Client: My target is the archaeal protein ArsC: MKILFICKHNKFRSKVSESIFNQLNKNKKILAESAGLIGSDHPTPESVVNVLMEKGYDLKDRIARRVDSSKINNYDLLVIVADNVDPAFFKNSFNGEIIWWKITDCIDTDIPGIRKRVDEIEEKVKVLARGFN
My starting design is this minibinder: QKEEKKKKAEEIKKEFREELEEVIEEAAEEDEDFDEEEYQEMMDFFLEMYTPALENNPDKIEEVAEEYRKFFRKYMRYFRKDKL

The predicted pose of the binder on its target:
Amino acid sequence: MKILFICKHNKFRSKVSESIFNQLNKNKKILAESAGLIGSDHPTPESVVNVLMEKGYDLKDRIARRVDSSKINNYDLLVIVADNVDPAFFKNSFNGEIIWWKITDCIDTDIPGIRKRVDEIEEKVKVLARGFN
Amino acid sequence: QKEEKKKKAEEIKKEFREELEEVIEEAAEEDEDFDEEEYQEMMDFFLEMYTPALENNPDKIEEVAEEYRKFFRKYMRYFRKDKL
Repeated sequence: MKILFICKHNKFRSKVSESIFNQLNKNKKILAESAGLIGSDHPTPESVVNVLMEKGYDLKDRIARRVDSSKINNYDLLVIVADNVDPAFFKNSFNGEIIWWKITDCIDTDIPGIRKRVDEIEEKVKVLARGFN
Repeated sequence: QKEEKKKKAEEIKKEFREELEEVIEEAAEEDEDFDEEEYQEMMDFFLEMYTPALENNPDKIEEVAEEYRKFFRKYMRYFRKDKL
């Protein structure tokens, strides 16, 4: 099974989701990746990395990547980690299941806001990962 | 008949691209923080996802096209503020 976590730029919400999932998941048959609807020349901010590290999660791959629409059906599950990306956008092109976590964005200097969103994502990822065990 | 359906899908995709370009021009006039490169990437992505939807639903091409137009207009106004 392959999971793709999606947000706008792949610098925050989807990167956090991938990092936490891959470090909590014990099922080697499950692969998780992340991407953004659009690209970015900027990596995941240090503030996001530091908040993850406070919680014991290591984010090693900070490079923002765009969704490859030609390979979207290589995934079995899309998890949209953005409040403003509607699953209906994918429904006529994607054959698998879509989950929607309506997580809002914040700026990279808003440390309390980053912590709040990381906590919310961690809770949802724990539930998701537990379902594969 | 598959050739005819493919040509129709390509014509609709061309019309959709022209309509999206008009929406992009309108957004650029209204918002000085508008990033044209970001907008072009979003348009290309929408069109990439849209093409299979048209080809897989030839009997409902107009309904599918309208659904994607509504998404693109909503997406453009809503996502421009996200930074991460």
How does it sit?

Consultant: The structures and binding changes I describe are computed predictions, not observations. The binder's second and third helices cover a greasy patch around target L37, I38 and F89, using M42, F45, F46, F71 and Y75. Its tail puts D82 against target R13 and L84 beside target F12 and P45.

Client: Should F45->L/L84->I go into affinity maturation?

Consultant: Yes, it is predicted to boost binding, and becomes the working design. Binder L45 keeps target L37, V67 and F89, trading S69 and F90 for R66. Binder I84 retains the leucine's contacts and adds target K11 and I107. Either replacement could be responsible.

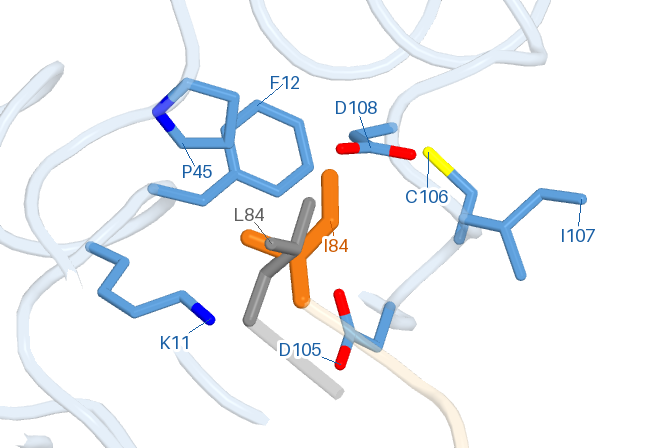
L84->I near target F12, P45 and I107, with the old side chain gray, the new one orange and target residues blue. The close-ups each come from a single predicted structure, whose polar contacts are dashed; the description keeps to bonds found in a majority of the models.

Client: A colleague thinks E41->Y/I84->V binds more poorly than the working design. Is that true?

Consultant: Yes, the prediction agrees. Binder Y41 keeps target I38 and reaches R66, but binder E48 loses its salt bridge to that arginine. The shorter V84 only grazes the site isoleucine fills, which may also cost.

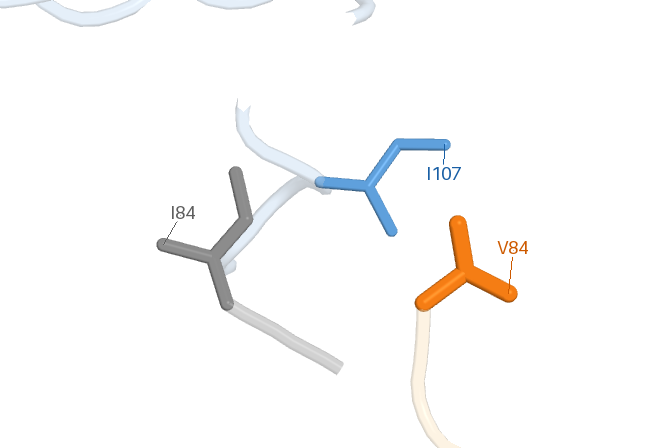
I84->V beside target I107, with the old binder laid onto the new pose.

Client: Does M42->N/L45->Q improve affinity?

Consultant: No, predicted affinity drops sharply. Both original side chains lie against target L37 and F89, whereas the mutant has no reliable placement. Polar amides probably suit that greasy surface poorly.

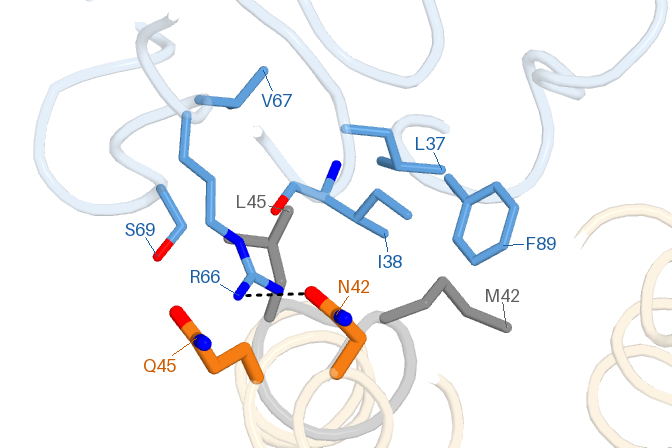
M42->N/L45->Q near target L37, I38 and F89.

Client: Is F46->M/Y75->F worth taking forward?

Consultant: No, it is expected to undermine binding. Binder M46 still touches target F89. Without its hydroxyl, binder residue 75 loses the hydrogen bond to target N84's backbone and shifts from L37 to D86. That may matter, but neither replacement appears alone.

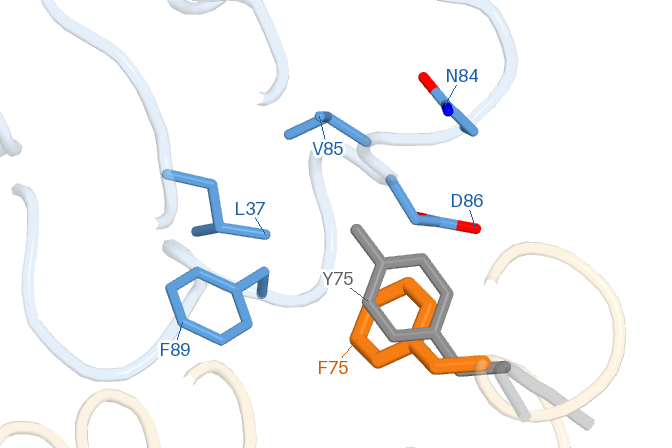
Y75->F near target L37, N84 and D86.

Client: Does M49->F/I84->A bind more poorly, as my colleague suspects?

Consultant: Yes, it is predicted to. Binder M49 rests on target S69, F89 and F90, and I84 anchors the tail; the mutant's position is uncertain. A rigid ring might crowd the first site, while alanine might underfill the second.

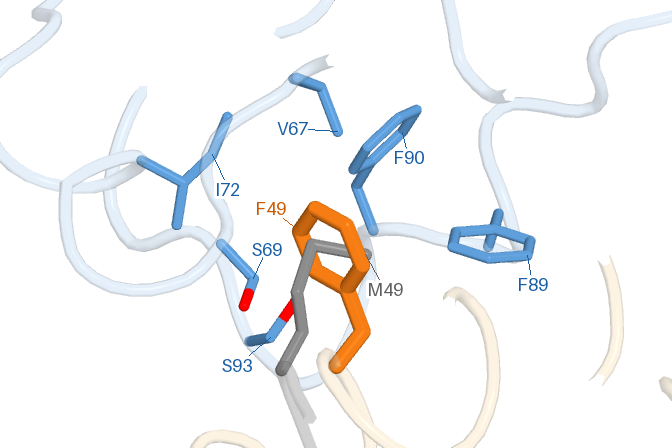
M49->F near target S69, F89 and F90.

Client: Can you tell me whether L45->W/I84->K raises affinity?

Consultant: No, computed affinity falls steeply, and no trustworthy pose emerges. Tryptophan may be too bulky for leucine's place among target L37, V67 and F89. Lysine also brings charge to the largely nonpolar site around target F12 and I107.

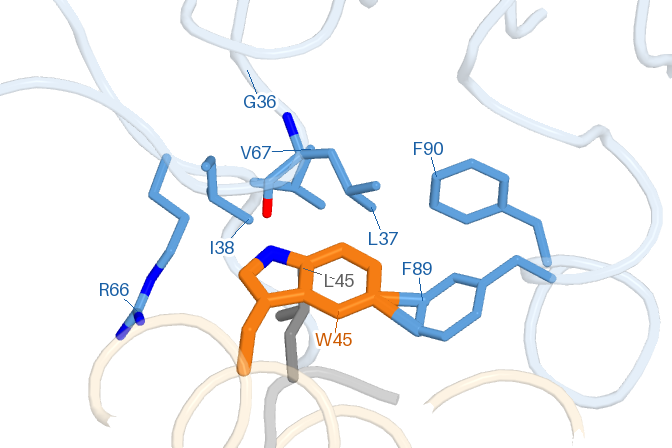
L45->W near target L37, V67 and F89.

Client: Should M49->L/K83->E go into the next round?

Consultant: Yes, predicted binding improves, making this the working design. Binder L49 keeps methionine's contacts and adds target I72. Binder K83 hardly touches the target, whereas E83 hydrogen-bonds to target N84, despite lying near the negative D105. Either gain could offset that repulsion.

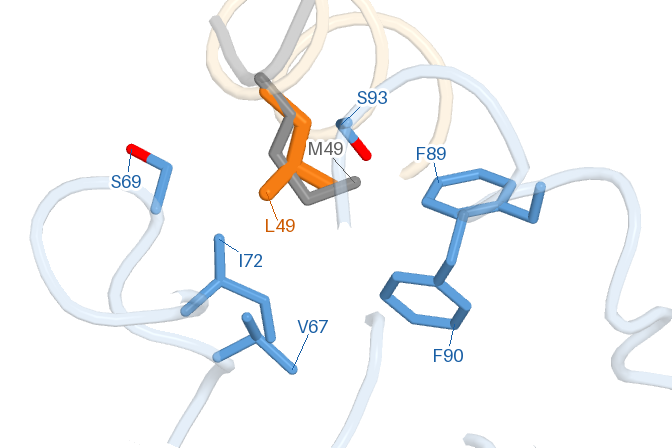
M49->L near target I72, F89 and F90.

Client: Is my colleague right that F46->M/Y68->N/Y78->N binds more weakly?

Consultant: No, it is modelled as binding more strongly, and we keep all three replacements. Binder M46 retains target F89 and N68 retains the hydrogen bond to target N92, while N78 gives up the tyrosine's contacts with target K8 and N84. These changes hardly explain the gain, though binder P52 and A53 now meet target S93 and N92.

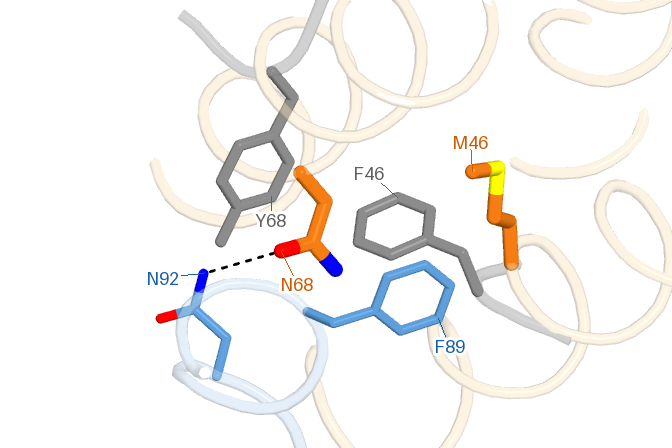
F46->M/Y68->N beside target F89 and N92.

Client: Would L45->I/V64->H improve affinity?

Consultant: No, the prediction is a large drop. Binder I45 keeps target L37 but exchanges V67 and F89 for I38, and H64 loses valine's contact with target N92. Side-chain shape may matter at 45, though the histidine could share the blame.

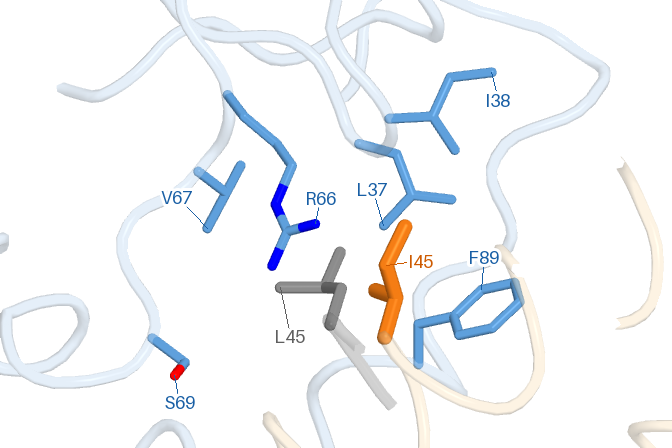
L45->I near target L37, I38, V67 and F89.

Client: Does A53->R/N56->D belong in affinity maturation?

Consultant: No, it is predicted to weaken binding greatly. Binder R53 adds hydrogen bonds to target N92 and N95, but D56 loses asparagine's bonds to N95 and the backbone of N92 and S93. Aspartate cannot donate hydrogen bonds as an amide does, a plausible cause.

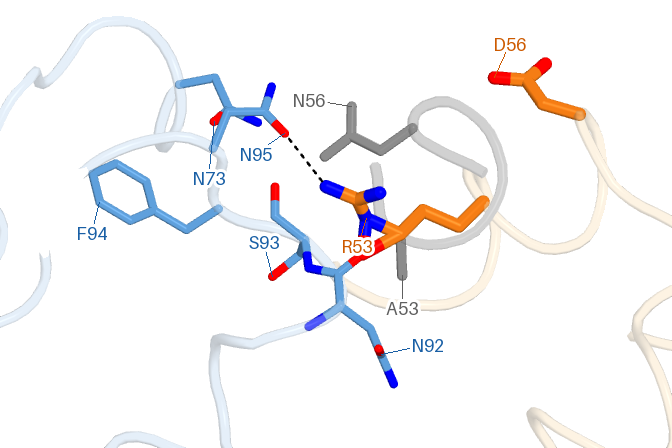
A53->R/N56->D near target N92, S93 and N95.

Client: My colleague expects poorer binding from D82->E/E83->S. Do you?

Consultant: No, predicted binding is comparable, so the working design stands. Binder E82 keeps the salt bridge to target R13, although it also nears target D83, another acid. Binder S83 loses target C106 but preserves the bond to D105, which uses the binder's backbone and presumably tolerates different side chains.

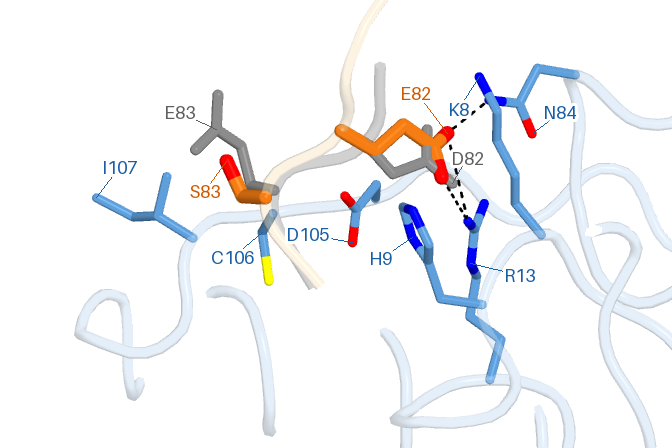
D82->E/E83->S near target R13, D83's neighbor N84, and D105.

Client: Is affinity any higher with L45->D/F72->H?

Consultant: No, it is computed to be far lower, with no dependable pose. Binder L45 and F72 both cover target F89. Burying a charge and a polar ring there is probably costly.

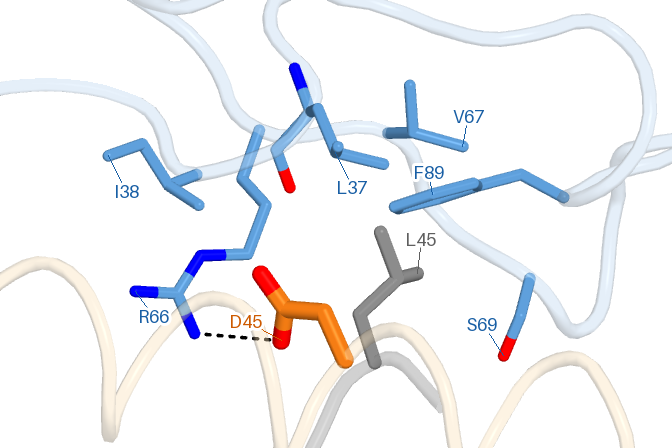
L45->D near target L37, V67 and F89.

Client: Should I carry E48->F/Y75->M forward?

Consultant: No, expected binding suffers badly. Binder F48 touches target S69 and S70 but forfeits glutamate's salt bridge to R66 and hydrogen bond to S69. Binder M75 keeps target F89 while losing L37 and the bond to N84. Both losses may contribute.

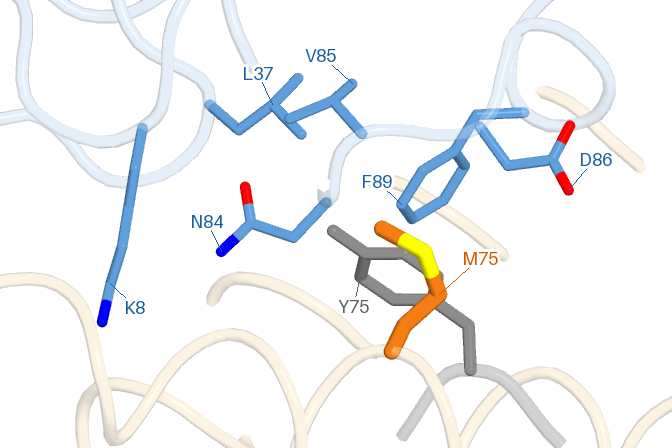
Y75->M near target L37, N84 and F89.

Client: Is it true that E48->H/N56->R binds more poorly?

Consultant: Yes, far more poorly in the prediction. Binder H48 bonds to target S69 through its backbone, but the R66 salt bridge disappears. Binder R56 merely brushes target N73, abandoning N92, S93 and N95. Neither newcomer seems to match the original's polar partners.

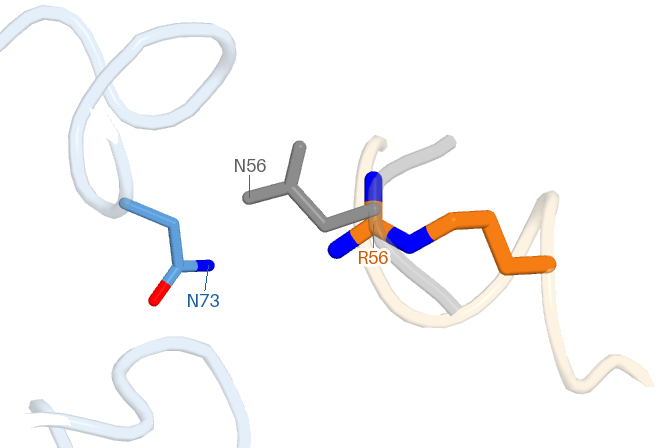
N56->R beside target N73, with the old binder laid onto the new pose.

Client: Does F79->Y/D82->E improve affinity?

Consultant: No, predicted affinity is steady, and we keep neither. Binder Y79 lies against target K8 as phenylalanine does, with no new bond from its hydroxyl. Binder E82 again pairs with target R13, suggesting either acid serves.

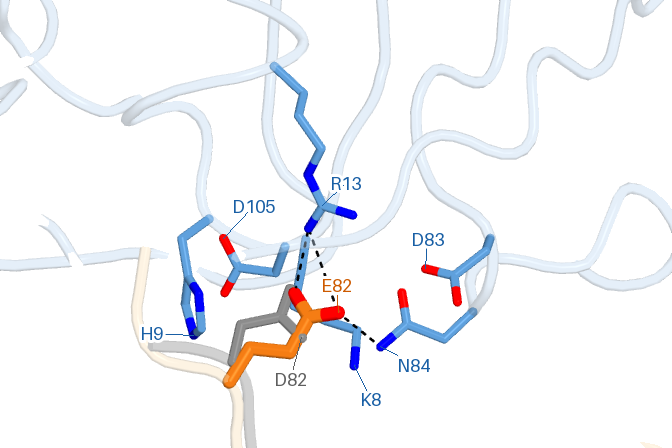
D82->E near target K8, R13 and D105.

Client: Should Y75->H/D82->E enter the maturation round?

Consultant: No, it is predicted to hurt binding. Binder H75 leaves target L37, F89 and N84 to hydrogen-bond with D86, while E82 holds R13. Since D82->E appears in mutants with little predicted change, the histidine's lost packing is the likelier cause.

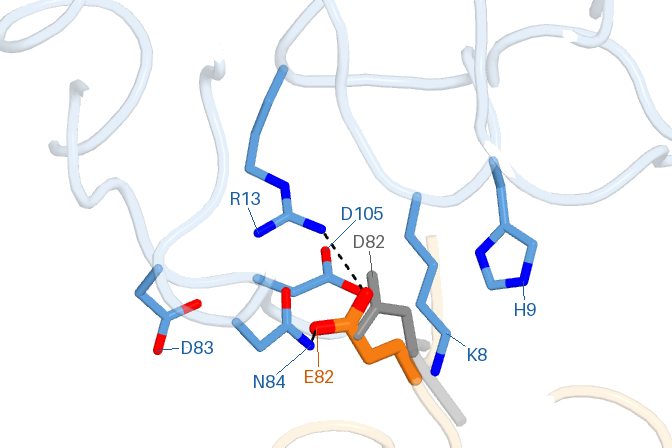
D82->E near target R13, D83 and D105.

Client: My colleague thinks E38->H/P52->I binds less well. What is your view?

Consultant: It is predicted to bind more strongly, and becomes the working design. Binder H38 keeps target I38 but loses the hydrogen bond to H9. Binder I52 spans target S69 and S93, where proline reaches only S93, and binder E37 and E41 gain contact with target S40. Removing proline may also steady the helix, though the credit cannot be divided.

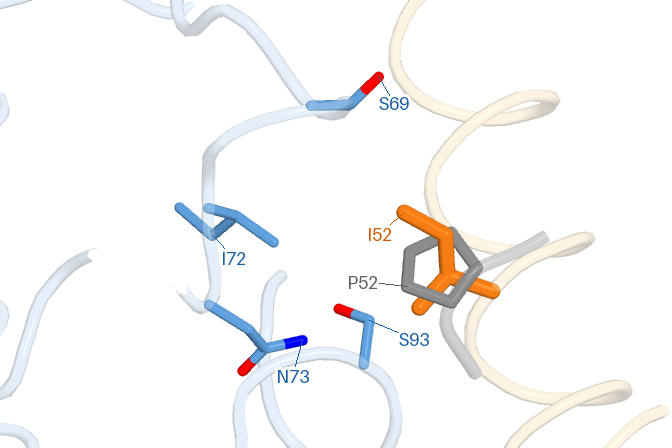
P52->I near target S69 and S93.

Client: Does affinity benefit from I52->E/F72->L?

Consultant: No, modelled affinity drops a long way. Binder E52 keeps target S93 but loses S69, and L72 no longer holds target F89. Binder Y75 also slips off target L37. Thinner nonpolar coverage is a reasonable explanation.

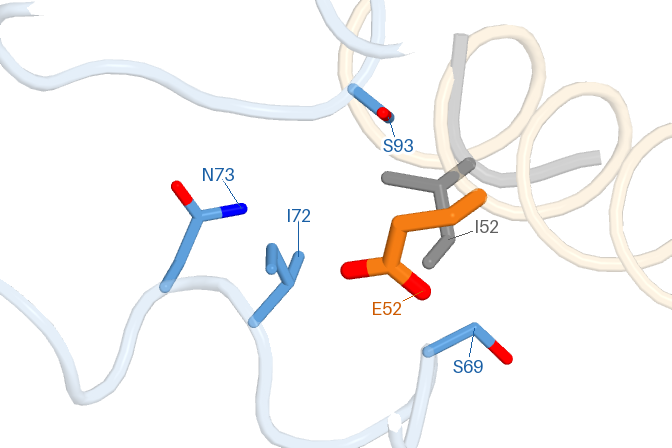
I52->E near target S69 and S93.

Client: Should M42->L/Y75->F go into affinity maturation?

Consultant: Yes, it is expected to strengthen binding, and we keep both. Binder M42 only skims target L37 and I38, whereas L42 sits against L37 and F89. Binder F75 loses the bond to target N84 but this time retains L37 and F89. Given the earlier setback with Y75->F, either leucine supplies the gain or phenylalanine's value depends on its neighbors.

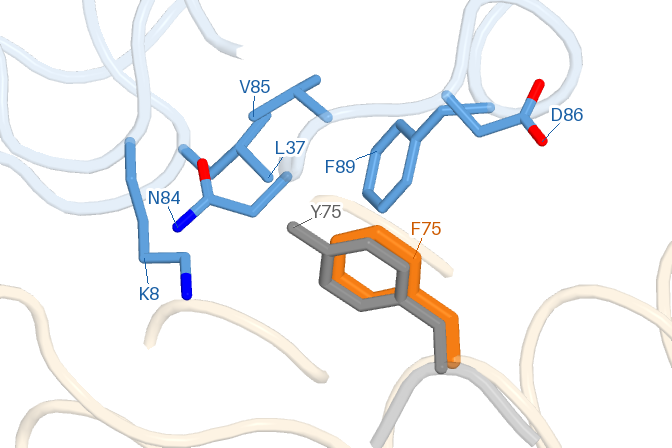
Y75->F near target L37, N84 and F89.

Client: Which design is best overall?

Consultant: That one, with a confidently modelled interface and far better predicted binding than the start. It carries E38->H/M42->L/F45->L/F46->M/M49->L/P52->I/Y68->N/Y75->F/Y78->N/K83->E/L84->I.
Its sequence is: QKEEKKKKAEEIKKEFREELEEVIEEAAEEDEDFDEEHYQELMDLMLELYTIALENNPDKIEEVAEENRKFFRKFMRNFRKDEI

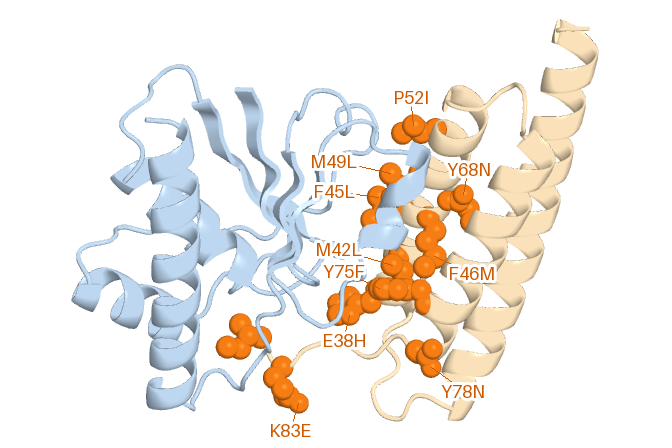
The whole final complex, with the target pale blue, the binder pale orange and side chains that differ from the start as orange spheres.

Client: What does this target want from a binder?

Consultant: The predictions favor nonpolar coverage of target L37, F89 and F90: leucines at binder 42, 45 and 49, methionine at 46, and aromatic rings at 71, 72 and 75. They also favor isoleucine at binder 52, across target S69 and S93, and at 84, beside target F12 and I107.

Around that core, they favor binder E48 for target R66, N56 for target N92, S93 and N95, and either acid at 82 for target R13. Binder 83 seems more forgiving, as it bonds through its backbone.

They argue against polar or charged residues in the greasy patch, tryptophan or isoleucine at binder 45, shrinking 84, and replacing E48 or N56. Because every mutant combines replacements, these single-position preferences remain inferences.